Designing an antibody against a cyanobacterial DUF5615 protein

The target is a DUF5615 domain-containing protein from Cyanophyceae.

Target sequence: MKIWVDAQPPPTLANWLSDTFSVEAYALRELSLRDAKDIEIFEAARSEGAIILTKDSDFIDLVCRLGIPPQILWLTCGNVTNRNLRQLLMLTLPEALEQLNQEMMMIEIGNINS

Starting antibody Fv (heavy chain H: and light chain L:, each numbered sequentially; target residues take no prefix): VH: QVQLVQSGAEVKKPGSSVKVSCKASGGTFSSYVISWVRQAPGQGLEWMGWIDVVHGFKNYAQKFQGRVIITADESSNTAYMELNSLKSEDTAVYYCAKSLGGPYNRGIYTLYMLLEIWGQGTMVTVSS VL: DIVLTQTPLSLPVSLGDQASISCRSSQSLDSSKGKNSLHWYLQKPGQSPKLLIYKVSNRASGVPDRFSGSGSGTDFTLKISRVEAEDLGVYFCSQEGGFTEHTFGAGTKLELK

Structure prediction before any mutation:
Amino acid sequence: MKIWVDAQPPPTLANWLSDTFSVEAYALRELSLRDAKDIEIFEAARSEGAIILTKDSDFIDLVCRLGIPPQILWLTCGNVTNRNLRQLLMLTLPEALEQLNQEMMMIEIGNINS
Amino acid sequence: QVQLVQSGAEVKKPGSSVKVSCKASGGTFSSYVISWVRQAPGQGLEWMGWIDVVHGFKNYAQKFQGRVIITADESSNTAYMELNSLKSEDTAVYYCAKSLGGPYNRGIYTLYMLLEIWGQGTMVTVSS
Amino acid sequence: DIVLTQTPLSLPVSLGDQASISCRSSQSLDSSKGKNSLHWYLQKPGQSPKLLIYKVSNRASGVPDRFSGSGSGTDFTLKISRVEAEDLGVYFCSQEGGFTEHTFGAGTKLELK
């Protein structure tokens, strides 16, 4: 499972995801896509069979218009520390990855705190 | 049990508009998508579009683009479908339908289009 | 746009018969995103449609095992091993192309001879 981490999440998140969840994760800068337009990233991810992990709603707008692939992991937890983001993902990402394996088009990971 | 309850039947004149409501209640679910499907008397099913009640993402079938407006009120978990410039051919039962999504997990939400739960339907009659 | 063609449009049966309904797609549904996107609905007289089979072959909750779905590519089939009175109504196949396209077949009316 390939995951492309958009620019808004912390730049070290891709390495942590790869180490923690046994996924193939890359930051966009590792793919020479850091400054690419959202449509260019979307089309490249489609060609490579990658999932886009983003805080940006523009990728959800794209998938609603153009369909999958790529599937989207959308983070709506707001501005959080890297530690709190990783803690959230430890709790939520195993199920989110299972839902993506069940061909869900987009998974939103939001704040689980009341 | 999750239920969808729609607004009551309406009789409209050609050229007017109609707005049908659809409220989701009961149970828990991981998808906020509500779709609209209509059925003319003695005819098949026709998809009109959908909305995510929480985020407002939406899409319309090409046939209805420019005439349909689908909206939502997150606080009441209600979707609305408004059809403008009504013609006699728009006489139909209008259904809302939704997916429950994947298993409910706090903090995980899905966009999924399986029409598992259907409203009771709203008859809209367009006659001069 | 994907067109679903159902055959037959009317299927007269006796109770206890086997029944078979075909749904043919104008394009293959075997793409990585379109695979398993073919569903079946039953609409009984005077009722809303109800989900019967999802993702080609999975029975929805409460659906008896006399209903089965199969197929791939462009050709899909719904079978009823022994028709009961409660099975009478109109059967629709449906496909979703994600959130961008949804289509229904014209329906097959399962009715008594």

All structures and binding effects described here were computed, and none was measured.

1. The first variant put arginine in place of H:Gly107, a CDR-H3 residue whose only contact was a backbone hydrogen bond to Gly110. It came out far ahead in the prediction and became the working design. Arginine kept that bond and reached Leu88 and Thr92, probably helping by covering helix surface with its long aliphatic stem. Nearby, H:Tyr104 took over from H:Asn105 against Glu95.

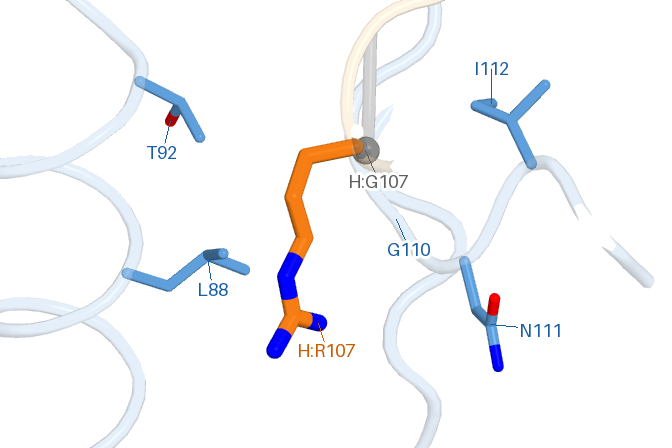
Arginine in place of H:Gly107 near Leu88, Thr92 and Gly110, with the old side chain gray, the new one orange and target residues blue. The close-ups each come from a single predicted structure, whose polar contacts are dashed; the discussion ignores those that don't recur across predictions.

2. Tryptophan went in place of H:Tyr104, which hydrogen-bonded to Glu95 and touched Gln99, and phenylalanine in place of H:Arg106, whose backbone bonded to Ile112. The calculation strongly disfavored the pair, and it was dropped. The variant could not be placed reliably on the target, so its contacts offered no explanation.

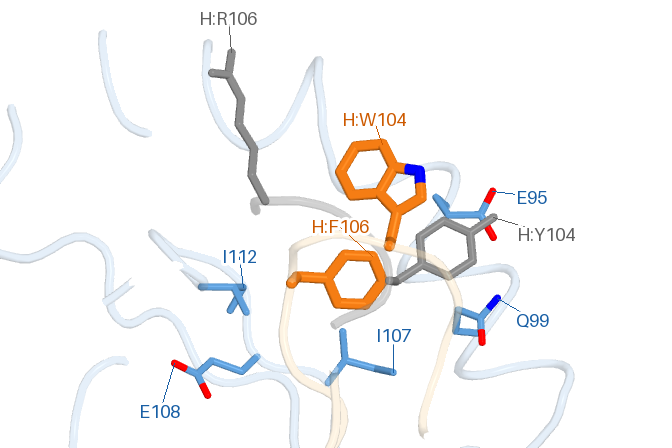
Tryptophan at H:104 and phenylalanine at H:106, laid onto the earlier design's pose near Glu95, Gln99 and Ile112.

3. Next came serine in place of H:Phe29, which had no stable target contact in CDR-H1, and aspartate in place of H:Arg106, the backbone partner of Ile112. This variant scored above the working design and succeeded it. Serine made no lasting contact, aspartate kept the backbone bond, and H:Phe57 newly touched Ser57. The arginine side chain seemed dispensable, but the source of the gain was unclear.

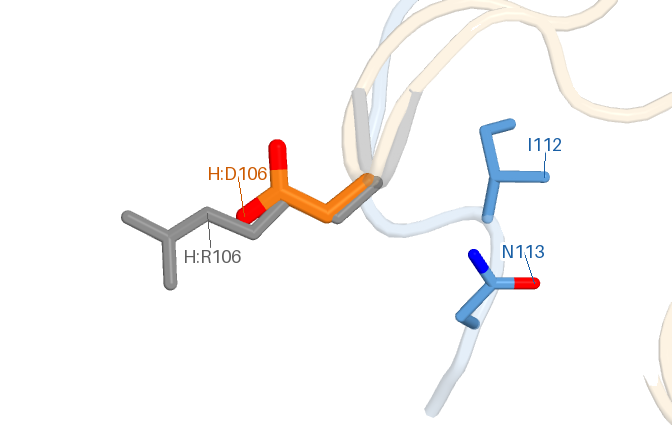
Aspartate in place of H:Arg106, beside Ile112 and Asn113.

4. This variant had threonine in place of H:Val33 and methionine in place of H:Leu115, both without stable target contacts, plus tyrosine in place of L:Phe99, which lay against Val63, Cys64 and Met105 from CDR-L3. The combination was computed to be favorable, and all three were kept. Tyrosine held on to Met105, shifted toward Ile68 and hydrogen-bonded to the Glu103 backbone. Its hydroxyl may have anchored the ring, though the other replacements, still without contacts, could have contributed.

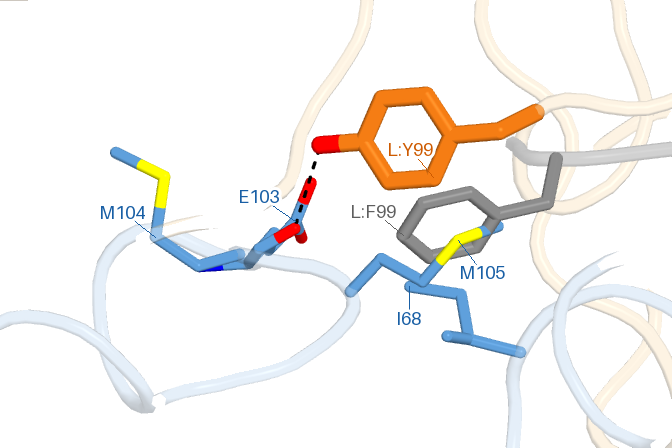
Tyrosine in place of L:Phe99 near Ile68, Glu103 and Met105, with the old binder laid onto the new pose.

5. Tryptophan was tried in place of H:Tyr109, which paired its backbone with Glu108 and rested against that residue and Ile112. The variant scored far below the working design and was discarded. Tryptophan preserved those contacts and added Met106, so no lost contact explained the drop. The site may need tyrosine's particular shape.

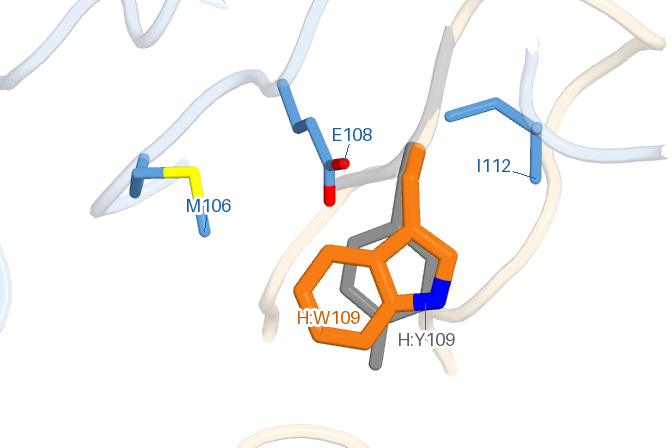
Tryptophan in place of H:Tyr109, with Met106, Glu108 and Ile112.

6. Arginine went in place of H:Ser31, which had no consistent target contact, and alanine in place of H:Thr110, which touched Gln99, Met104 and Ile107. Together they were expected to help, and both entered the working design. Arginine reached Ile112, while alanine retained only Met104. Added coverage of Ile112 or relief of crowding under CDR-H3 could each have been responsible.

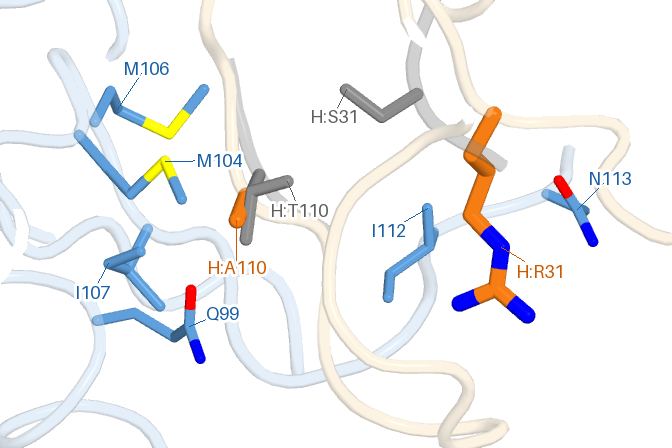
Arginine in place of H:Ser31 and alanine in place of H:Thr110, near Gln99, Met104, Ile107 and Ile112.

7. Valine was then put in place of H:Arg31, the residue lying against Ile112. It came out behind in the prediction, so arginine stayed. Valine made no lasting target contact, and new hydrogen bonds elsewhere, to Gln99 and Glu103, did not compensate. Although hydrophobic, it was probably too short to reach Ile112.

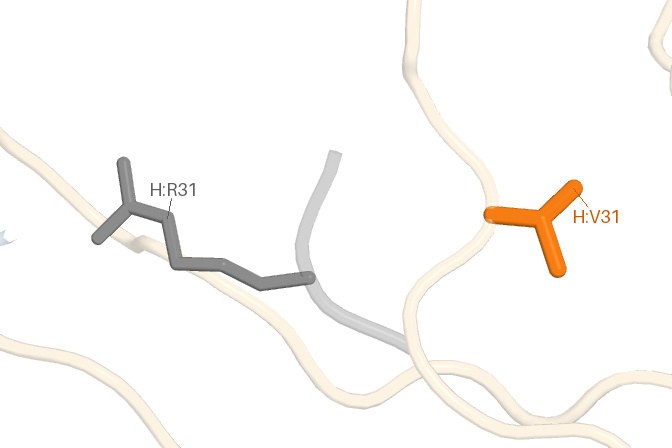
Valine in place of H:Arg31, with the old binder laid onto the new pose and no target residue close enough to be drawn.

8. This variant put glycine back in place of H:Arg107, which covered Leu88 and Thr92, and lysine in place of L:Gly98, whose backbone bonded to Ile68. The pair was computed to be unfavorable and was set aside. Glycine kept the Gly110 bond but lost the helix contacts, consistent with the first variant. Lysine only grazed Ile68, without the backbone bond, so either replacement may have cost something.

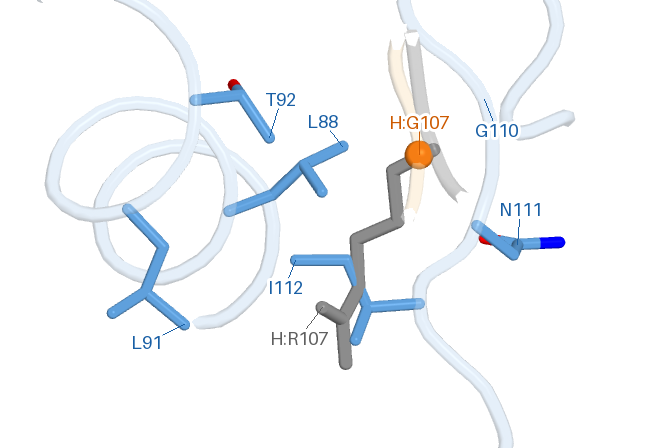
Glycine in place of H:Arg107, near Leu88, Thr92 and Gly110.

9. Serine was tried in place of H:Tyr109, the partner of Glu108 and Ile112, with histidine in place of L:Lys55, which hydrogen-bonded to the Gln102 backbone from CDR-L2. The variant fell far behind in the prediction, and neither replacement was kept. Serine retained both partners, but histidine lost hold of the target and H:Leu111 lost its backbone bond to Met105. The missing ring and the shorter reach at L:55 were both plausible causes.

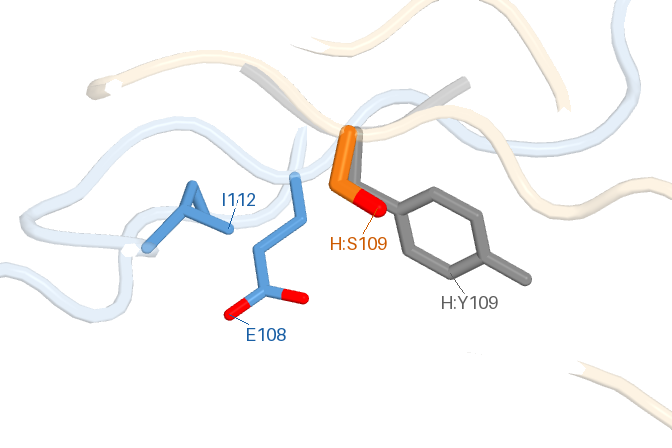
Serine in place of H:Tyr109, beside Glu108 and Ile112.

10. Lysine went in place of H:Arg31, next to Ile112, and methionine in place of L:Gly98, the backbone partner of Ile68. The calculation disfavored this variant, leaving the working design unchanged. Lysine still reached Ile112, and methionine kept the backbone bond while adding side-chain contact with Ile68. The contacts did not account for the decline.

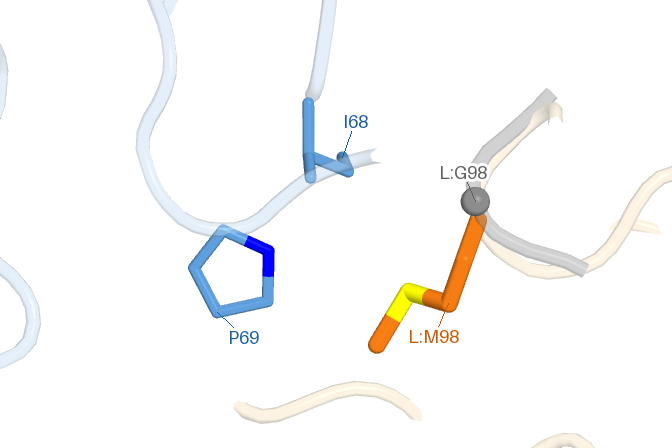
Methionine in place of L:Gly98, near Ile68 and Pro69.

11. Phenylalanine was put in place of H:Tyr112, whose ring rested on Met104. The replacement was expected to hurt and was not adopted. Phenylalanine still touched Met104, and no other contact changed. The hydroxyl apparently mattered, although it had no evident partner on the target.

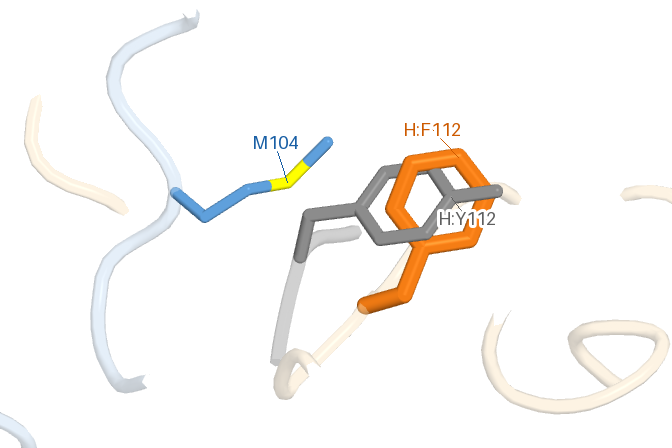
Phenylalanine in place of H:Tyr112, beside Met104.

12. This variant carried methionine in place of H:Ile108, which sat against Thr92 and Glu95, and tyrosine in place of L:Lys33, a CDR-L1 residue that brushed Ile51, Pro69, Gln71 and Glu103. It scored below the working design and was dropped. Methionine touched Glu95, Ala96 and Ile107, while tyrosine met Ile68 and Glu103. Both H:108 and H:Arg107 lost Thr92, so branched isoleucine may have seated the loop better, though it was not tested separately.

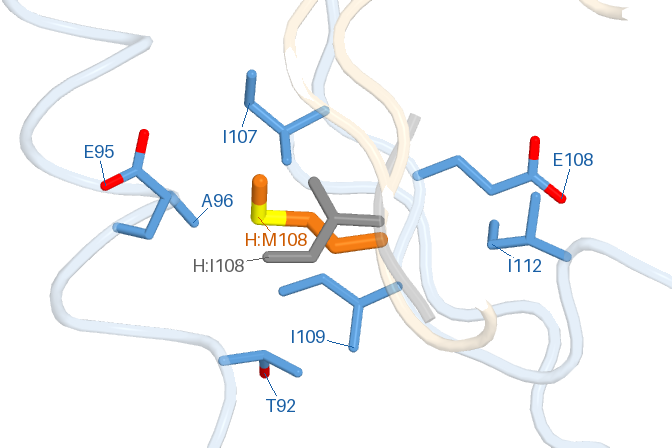
Methionine in place of H:Ile108, among Thr92, Glu95, Ala96 and Ile107.

13. Histidine went in place of H:Phe57, which lay against Ile60, Cys64 and Trp74 from CDR-H2, and threonine in place of H:Tyr109, beside Glu108 and Ile112. The pair was computed to be highly unfavorable and was discarded. Histidine gained a hydrogen bond to Asp61 but lost Trp74, while threonine kept tyrosine's partners. A polar ring may have suited that hydrophobic patch poorly, but losing H:Tyr109 could also explain the result.

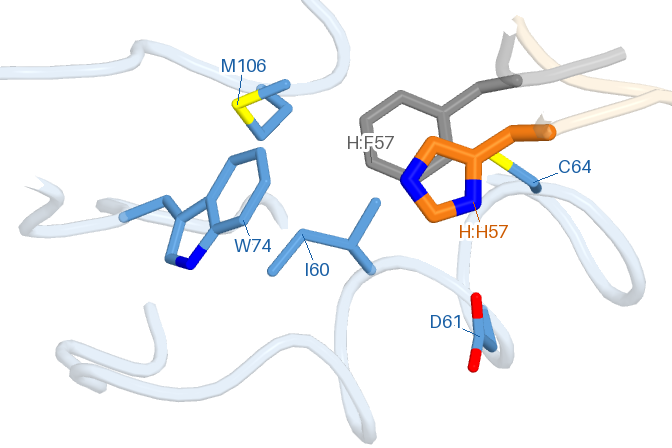
Histidine in place of H:Phe57, near Ile60, Asp61, Cys64 and Trp74.

14. Tryptophan was tried in place of H:Tyr112, against Met104. The calculation disfavored it, and tyrosine remained. The larger ring still met Met104, but neighboring H:Leu111 lost its backbone bond to Met105. Since phenylalanine also fell behind, tyrosine's combination of size and hydroxyl seemed to fit best.

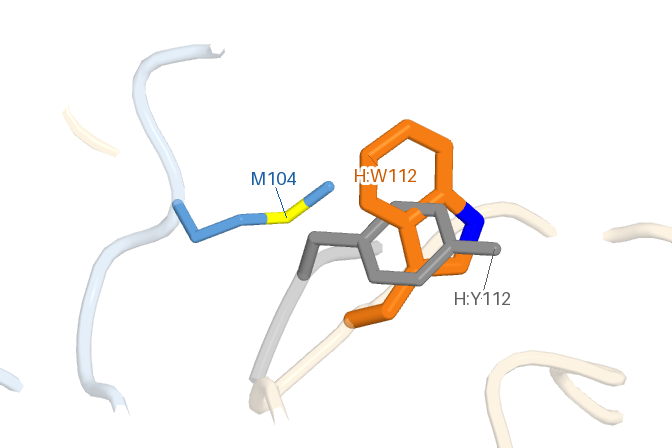
Tryptophan in place of H:Tyr112, beside Met104.

The best design overall was variant 6, which came out far ahead of the start in the prediction and had a confidently modelled interface. It carried H:Ser29, H:Arg31, H:Thr33, H:Asp106, H:Arg107, H:Ala110, H:Met115 and L:Tyr99.

Final sequence: VH: QVQLVQSGAEVKKPGSSVKVSCKASGGTSSRYTISWVRQAPGQGLEWMGWIDVVHGFKNYAQKFQGRVIITADESSNTAYMELNSLKSEDTAVYYCAKSLGGPYNDRIYALYMLMEIWGQGTMVTVSS VL: DIVLTQTPLSLPVSLGDQASISCRSSQSLDSSKGKNSLHWYLQKPGQSPKLLIYKVSNRASGVPDRFSGSGSGTDFTLKISRVEAEDLGVYFCSQEGGYTEHTFGAGTKLELK

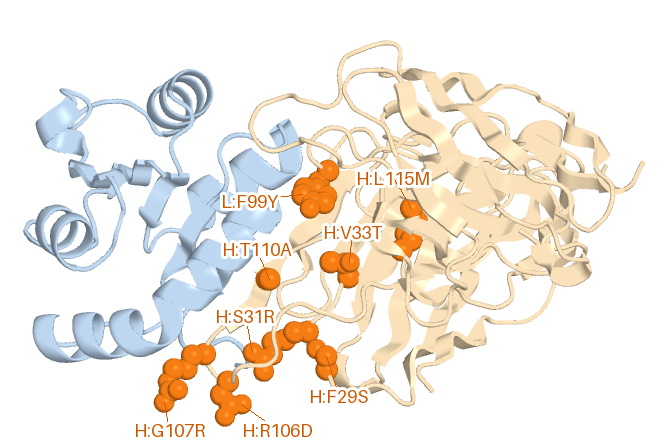
The final complex, with the target pale blue, the binder pale orange and side chains that differ from the start shown as orange spheres.

The predictions favored a CDR-H3 that paired its backbone with the target at Met105, Met106, Glu108 and Gly110. Along that loop, the clearest preferences were arginine at H:107, reaching Leu88 and Thr92, and tyrosine at H:109 and H:112, against Ile112 and Met104. Hydrophobic H:Ile108 and H:Leu111 sat between them, and a small side chain sufficed at H:110.

Around that core, the favored design had a long side chain at H:31 reaching Ile112, and aromatic H:Trp50, H:His55 and H:Phe57 covering the surface around Cys64 and Trp74. L:Lys55, L:Gly98 and L:Tyr99 hydrogen-bonded to the target's backbone, though their replacements were only tested alongside others.

The predictions argued against shortening H:31 or H:107, and against exchanging the tyrosines at H:109 and H:112, even for other aromatics. Every variant that altered H:109 fell far behind, and an extra contact was no guarantee of better predicted binding.